User: A phenylalanine sits on one of the target's helices, among leucines, an isoleucine and a methionine, with charged residues around them. The target is an Hpt domain-containing protein from Arthrobacter rhizosphaerae, possibly just one domain of it, and the binder is an 80-residue minibinder.

Target: MAGIEPVLDGSCFRILAYELDGESIALRFITEFRNLLPSRMNRIQRAVGDQDLAAAMDAVLSLASSASMVGGLQVAHQCRTIGHAVKISDFVTAQRASLVLEGQTQALANELTAMLDARGCRFGGCSA

Starting binder: ELSPEQKELVKIFEKAYKKKKKKKSGKEKKSILKVIREIIKKATPEQRKILRDNPEIFDKLLPPSIKAQISMLINIMAKN

Computed backbone of the complex, before any changes:
Amino acid sequence: MAGIEPVLDGSCFRILAYELDGESIALRFITEFRNLLPSRMNRIQRAVGDQDLAAAMDAVLSLASSASMVGGLQVAHQCRTIGHAVKISDFVTAQRASLVLEGQTQALANELTAMLDARGCRFGGCSA
Amino acid sequence: ELSPEQKELVKIFEKAYKKKKKKKSGKEKKSILKVIREIIKKATPEQRKILRDNPEIFDKLLPPSIKAQISMLINIMAKN
Repeated sequence: MAGIEPVLDGSCFRILAYELDGESIALRFITEFRNLLPSRMNRIQRAVGDQDLAAAMDAVLSLASSASMVGGLQVAHQCRTIGHAVKISDFVTAQRASLVLEGQTQALANELTAMLDARGCRFGGCSA
Repeated sequence: ELSPEQKELVKIFEKAYKKKKKKKSGKEKKSILKVIREIIKKATPEQRKILRDNPEIFDKLLPPSIKAQISMLINIMAKN
């Protein structure tokens, strides 16, 4: 296997909790990220399909940032791959990479849901 | 074209971002995410409404990563 990054790097949760001064607010951050993930993916797909460089760059850099914070390192990496392709006007590569990203966001959403469910039982209060 | 209230918020976040960007010392411990959270905690209900409803006011002034952090934090803090 050439890829070494997990779908979800669980160590990022502790870093996020430290920065937000609490596990409760960190779990809410992760919940919101997961809930917004489909709209963030659609935003990328639309901007790449329209070959709109500025919109595509804004969309991929935004998702890369929040994905990195929650531990979605595959998603963050793929966003940067799309961004590189967009910068050189290679929208064929960008579109192919965005299809890969779609599967990666679905896998990340599933792992975040599992993580939240496990912690929700322990903390008893992480409801949306 | 921004309202005076919108300009006030833009100033607050731009100043915090520029201050954080200037600090390269190893002594700086507070992340930009924590700074954004503190600004939102001090915000009035009116200011929070502007942040929630008008994220585009930052489009020309803040990087996409910072805009994303503001959007995420205002959404989760509005549920308190």

How do they meet?

Model: Every structure and every change in binding here is a prediction, not a measurement. That phenylalanine is the target's F29, and the binder's fifth helix covers it with M72, L73 and I76. The binder's second helix lies against target L20 and I25, while binder P64 and K67 meet target D58.

User: The first step edits the binder with S31K/A68L/S71D. What happens?

Model: It is a poorer predicted binder, so the start remains the current lead. Loop position 31 lets go of target E19, the leucine at 68 rests on target R40 instead of S62, and the aspartate at 71 finds no steady partner. Binder K34 also loses its salt bridge to target D21.

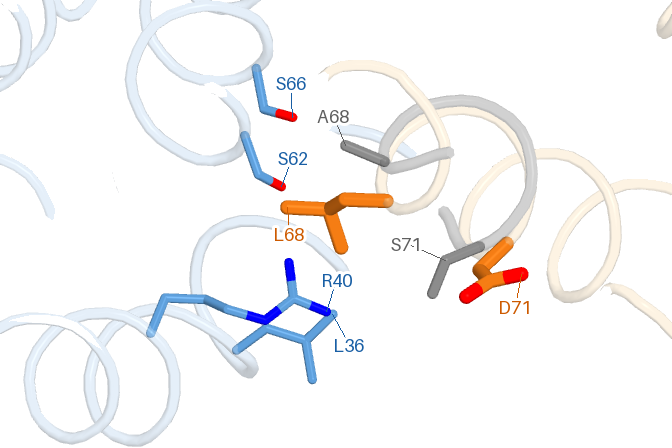
A68L and S71D near target L36, R40, S62 and S66, with old side chains gray, new ones orange and target residues blue. The close-ups each come from a single predicted structure, whose polar contacts are dashed; the text goes by what most predictions agree on, which may be fewer bonds.

User: What about P64Y/S71L/K79S?

Model: A predicted loss, with no dependable placement of the binder. The edits remove a loop proline that fits against target D58 and L61 and a lysine that pairs with target E32. Either could matter.

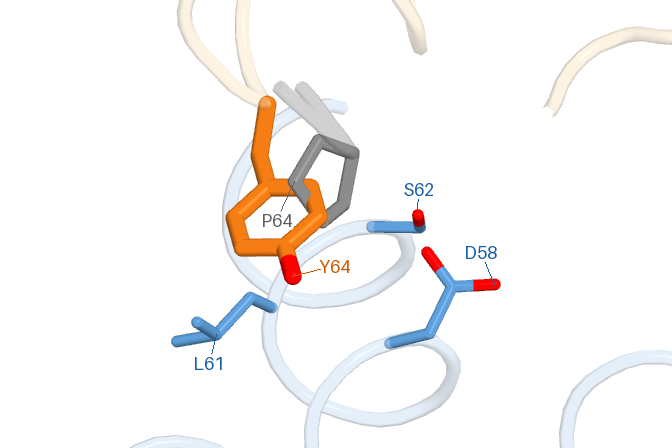
P64Y beside target D58, L61 and S62.

User: And M72Y/L73V/N75Q?

Model: This is a much poorer predicted binder, and how it would dock is uncertain. In the current lead, M72 and L73 cover target F29 while N75 hydrogen-bonds to target E32. Resizing all three may spoil the fit of the fifth helix.

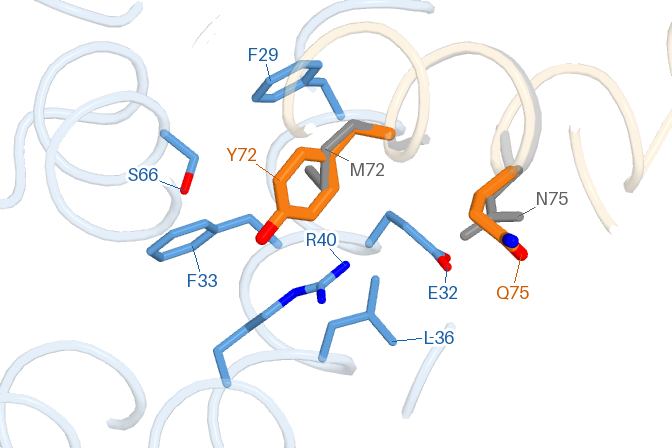
M72Y and N75Q near target F29, E32, F33 and L36.

User: How does S65E/Q69T/I76V fare?

Model: It brings a predicted gain and becomes the current lead. The smaller valine keeps the isoleucine's contacts with target I25, R28, F29 and E32, and adds a backbone hydrogen bond to R28. Binder E65 settles against target S65, while T69 only grazes target M69. Binder S31 gains a hydrogen bond to target E19, though K34's salt bridge goes. The helix may seat more closely, but no single edit can take the credit.

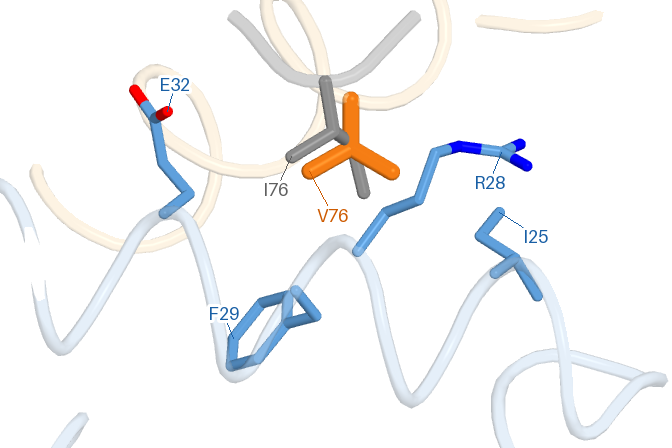
I76V among target I25, R28, F29 and E32.

User: What does S31H/L33K/T69N do?

Model: The predicted loss is large, and the binder's position becomes unreliable. Binder L33 lies against target L20, F29 and M69, so a lysine would put charge into a greasy patch. The serine that bonds to target E19 is gone too.

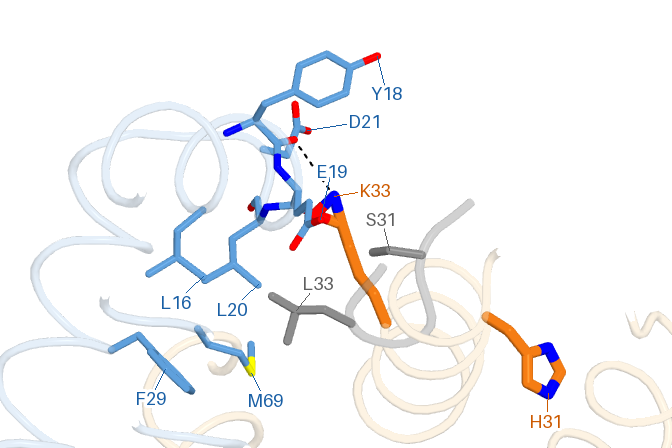
L33K and S31H near target E19, L20, F29 and M69.

User: And L33E/A68P/V76A?

Model: Another large predicted loss, without a trustworthy model of the complex. Glutamate brings charge to the same patch, proline may distort the fifth helix, and alanine offers target I25 and F29 less surface than valine does.

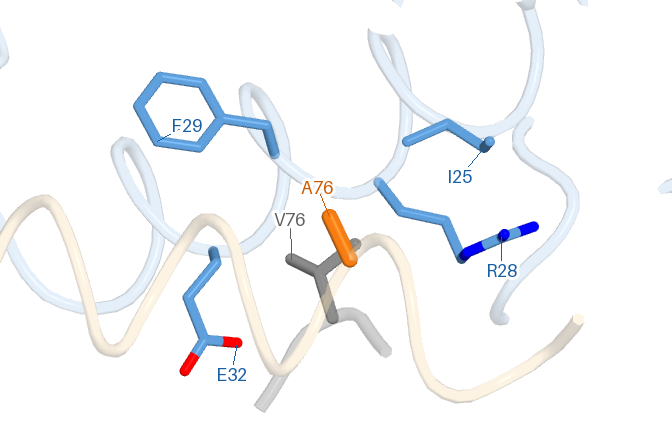
V76A facing target I25, R28, F29 and E32.

User: What comes of S31K/P64K/E65H?

Model: That makes a poorer predicted binder. Position 31 leaves target E19, and the lysine at 64 only brushes target D58, where proline fitted closely. The histidine reaches target L61, but binder K67 loses its salt bridge to D58. Complementary charge alone does not seem to be enough.

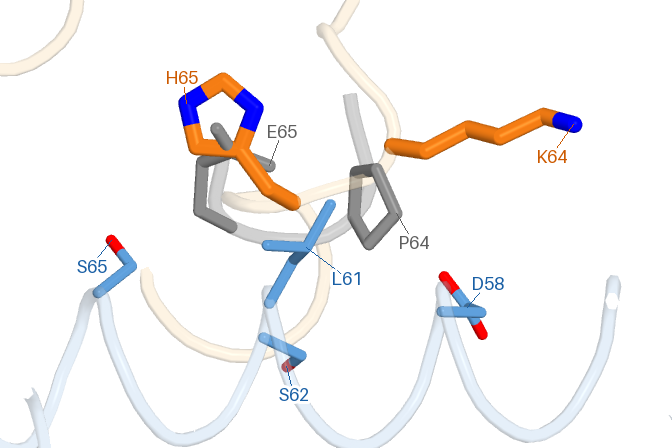
P64K and E65H near target D58, L61, S62 and S65.

User: How about K34D/R37Y/E65I?

Model: Predicted binding falls sharply, and no binding arrangement is convincing. In the current lead, R37 hydrogen-bonds to the backbone of target L20 and lies against D21. The edits remove two positive charges and add a negative one near target E19 and D21, which may cause repulsion.

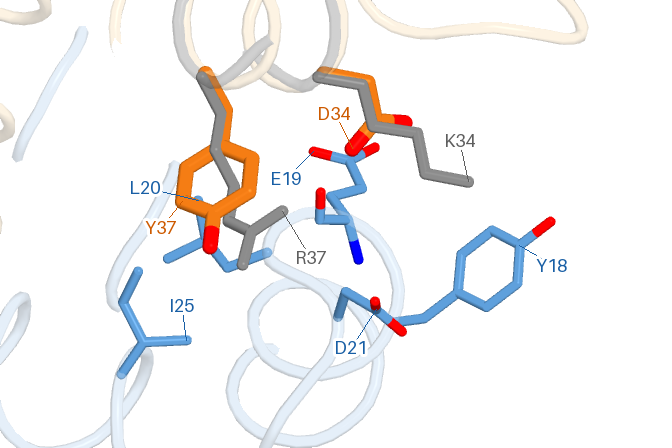
R37Y and K34D, laid onto the earlier design's pose, near target E19, L20 and D21.

User: And S31R/K34W/N75H?

Model: The result is a predicted loss. Neither the arginine nor the tryptophan holds on to the target, and binder L33 and R37 lose contacts with target L20. The histidine still touches target E32, but without the asparagine's hydrogen bond.

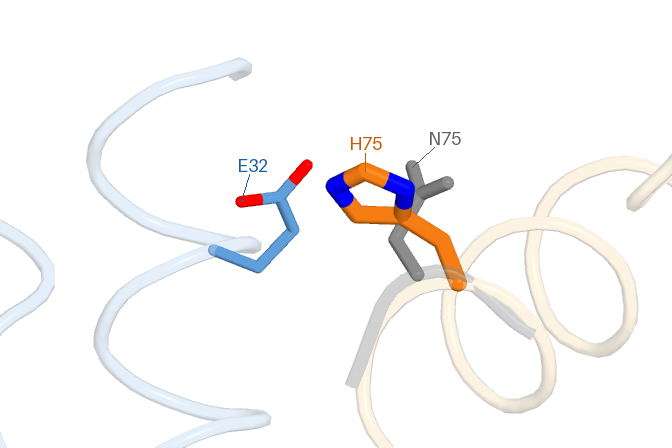
N75H beside target E32.

User: What happens with K11E/E65S/V76I?

Model: It is a poorer predicted binder. Position 11 makes no lasting contact either way, and the other edits restore starting residues. The isoleucine misses target I25, and binder S31 leaves target E19. This suggests that E65, V76 or both contribute to the earlier gain, though K11E clouds the comparison.

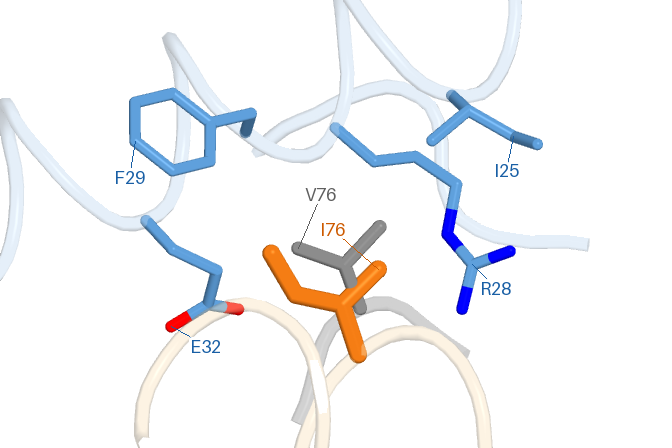
V76I near target I25, R28, F29 and E32.

User: What about R37L/A68I/L73F?

Model: A large predicted loss, with the binder shifting on the target. The phenylalanine reaches target L20 and M69 as well as F29, and the isoleucine touches target R40. But position 37 loses its hydrogen bond, binder S31 leaves target E19, and binder L33 leaves target L20. The added bulk may displace the second helix.

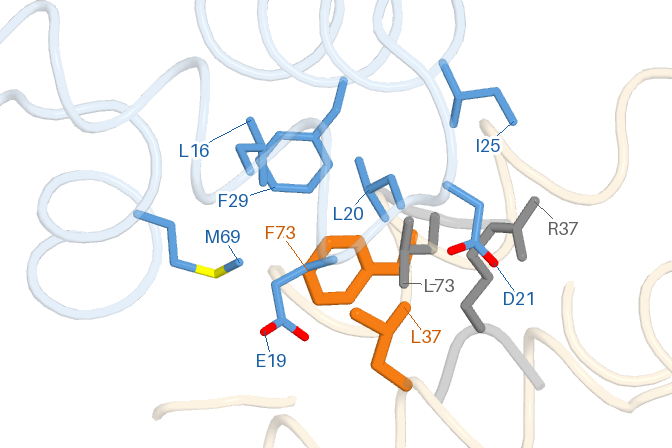
R37L and L73F near target E19, L20, F29 and M69.

User: And L51M alone?

Model: This is a better predicted binder, and it becomes the current lead. Position 51, in the third helix, has no steady target contact as either residue. Elsewhere, binder L33 reaches target E19 and binder E65 forms a backbone hydrogen bond with target S65, although binder K67 nears the like-charged target R43. The effect is presumably indirect, perhaps through the binder's own packing.

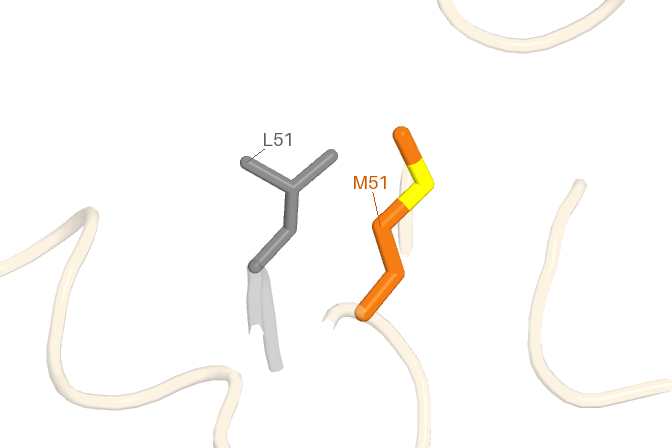
L51M, with no target residue close enough to draw.

User: How does I32V/K34V/K67R do?

Model: It gives a large predicted loss. Position 32 loses its faint touch on target M69, and position 34 keeps target E19 but drops Y18. The arginine preserves the salt bridge to target D58, while binder R37 loses one to target D21. These modest changes hardly explain so big a drop.

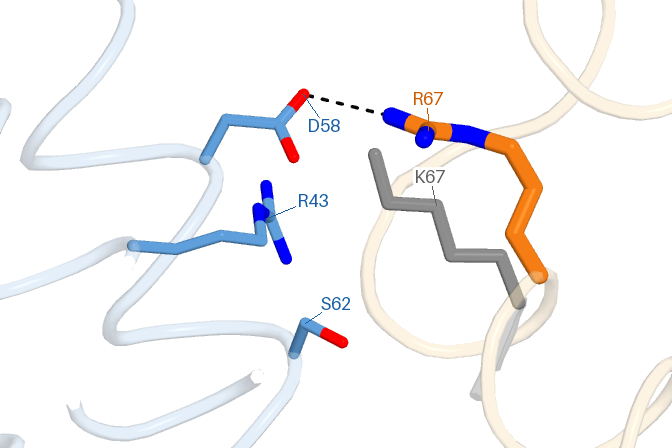
K67R near target R43, D58 and S62.

User: And K34V by itself?

Model: Predicted binding is essentially unchanged, and the current lead stays. The contact with target Y18 and binder R37's salt bridge disappear here too, so both look dispensable. The previous loss probably comes from I32V, K67R or the combination.

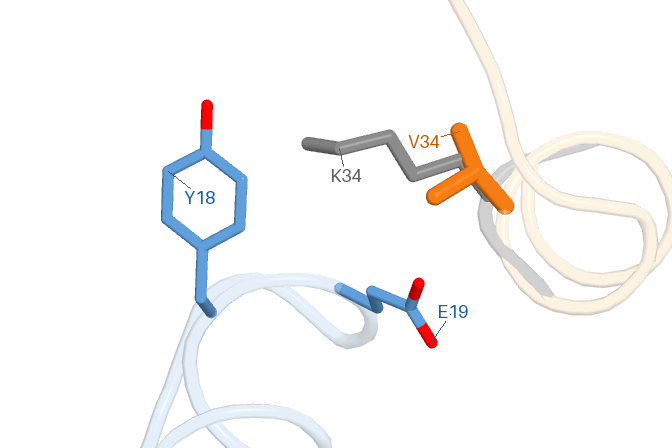
K34V beside target Y18 and E19.

User: What does K34Q/R37V/A68Y give?

Model: No real predicted change, so it is not carried forward. The tyrosine keeps target S62, lies against R40 and hydrogen-bonds to R43. The glutamine still touches target E19 and the valine target L20, while binder K41 takes over the salt bridge to target D21. Gains and losses may cancel.

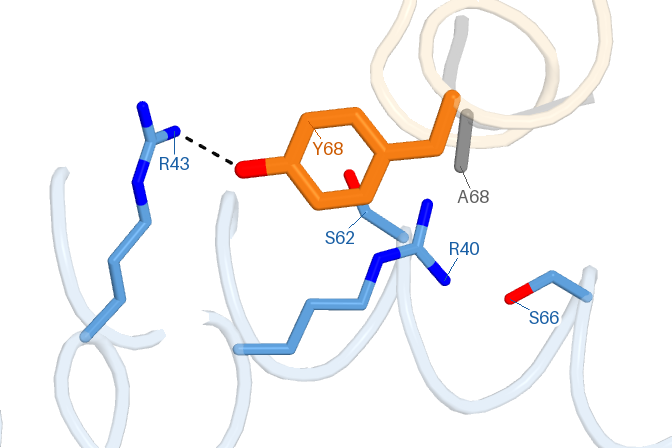
A68Y among target R40, R43, S62 and S66.

User: What about R37H/P64D/M72L?

Model: That is a far poorer predicted binder. The aspartate sits beside target D58, like charge against like, and lacks the proline's contacts with target L61 and S62. The histidine gives up the salt bridge to target D21, while the leucine keeps all the methionine's partners. Repulsion at 64 is a plausible cause, though not isolated.

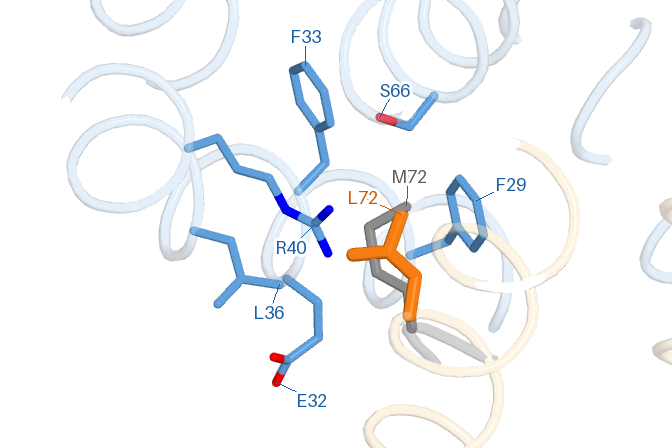
M72L against target F29, E32, F33 and L36.

User: And L33I/A68E/V76M?

Model: The predicted loss is large. The isoleucine and methionine both add contact with target F29, and the glutamate forms a salt bridge with target R40, while binder L73 leaves target L20. The contacts do not account for the outcome, a reminder that touching more need not mean fitting better.

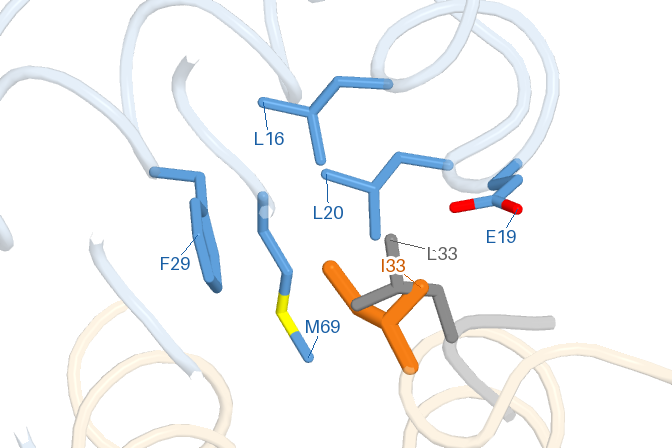
L33I near target E19, L20, F29 and M69.

User: How does L9I/V35T/A78V turn out?

Model: A predicted gain, making it the current lead. These positions, in the first, second and fifth helices, have no steady target contact before or after. Binder L33 does regain target F29, so the edits may subtly adjust how the helices sit.

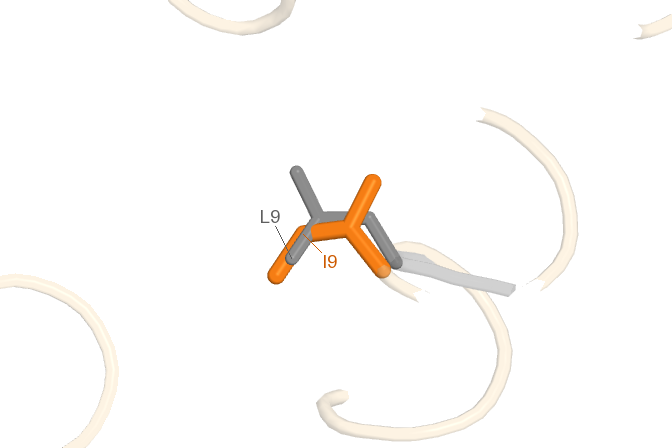
L9I, with no target residue near enough to show.

User: And K24A/P64S/M72F?

Model: It is a poorer predicted binder. Loop position 24 stays off the target, and the phenylalanine touches the same residues as the methionine. The serine hydrogen-bonds to target D58 but lacks the proline's backbone bond to target S62. A looser loop or an ill-fitting ring could be responsible.

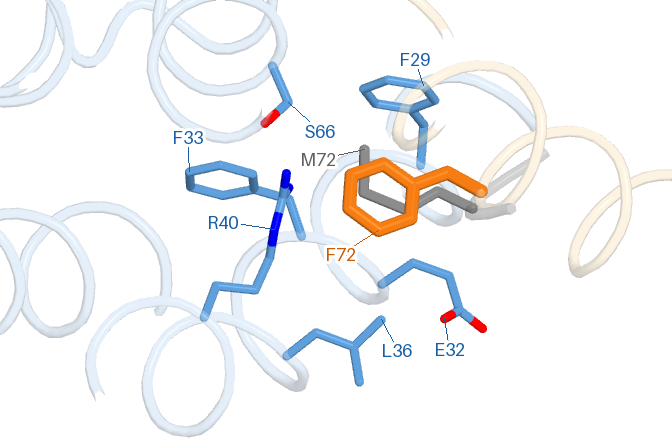
M72F against target F29, E32, F33 and L36.

User: Which design comes out best?

Model: The one carrying L9I/V35T/L51M/S65E/Q69T/I76V/A78V. It is a far better predicted binder than the start, with a confidently modelled interface.

Final binder: ELSPEQKEIVKIFEKAYKKKKKKKSGKEKKSILKTIREIIKKATPEQRKIMRDNPEIFDKLLPPEIKATISMLINVMVKN

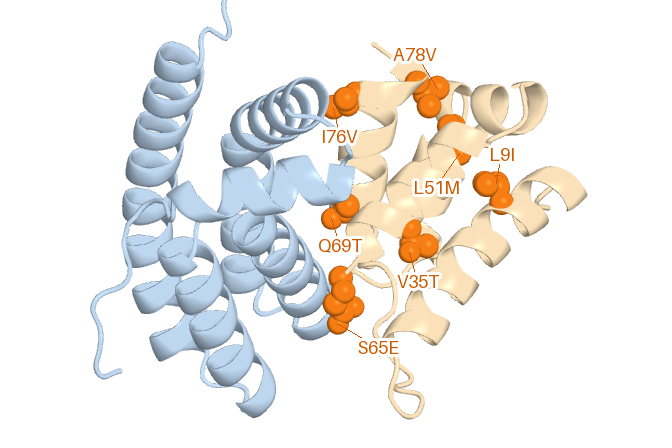
The final complex, with the target pale blue, the binder pale orange and side chains that differ from the start as orange spheres.

User: So what does this target want from a binder?

Model: The predictions favor moderately sized nonpolar side chains over the target's L20, I25, F29, F33 and M69, supplied by binder L33, M72, L73 and V76, with T69 alongside. Around them, they favor serine at 31 for target E19, asparagine at 75 for target E32, and proline at 64 with lysine at 67 for target D58. Glutamate at 65 accompanies a gain. Most of these preferences are inferred from grouped edits.

Binder position 34 tolerates valine, and valine at 37 with tyrosine at 68 is tolerated in one combination. Positions away from the target can help, as M51 shows.

The predictions argue against charge at binder position 33, large side chains at 31, aromatic rings at 72 or 73, and replacing P64, particularly with an acid beside target D58.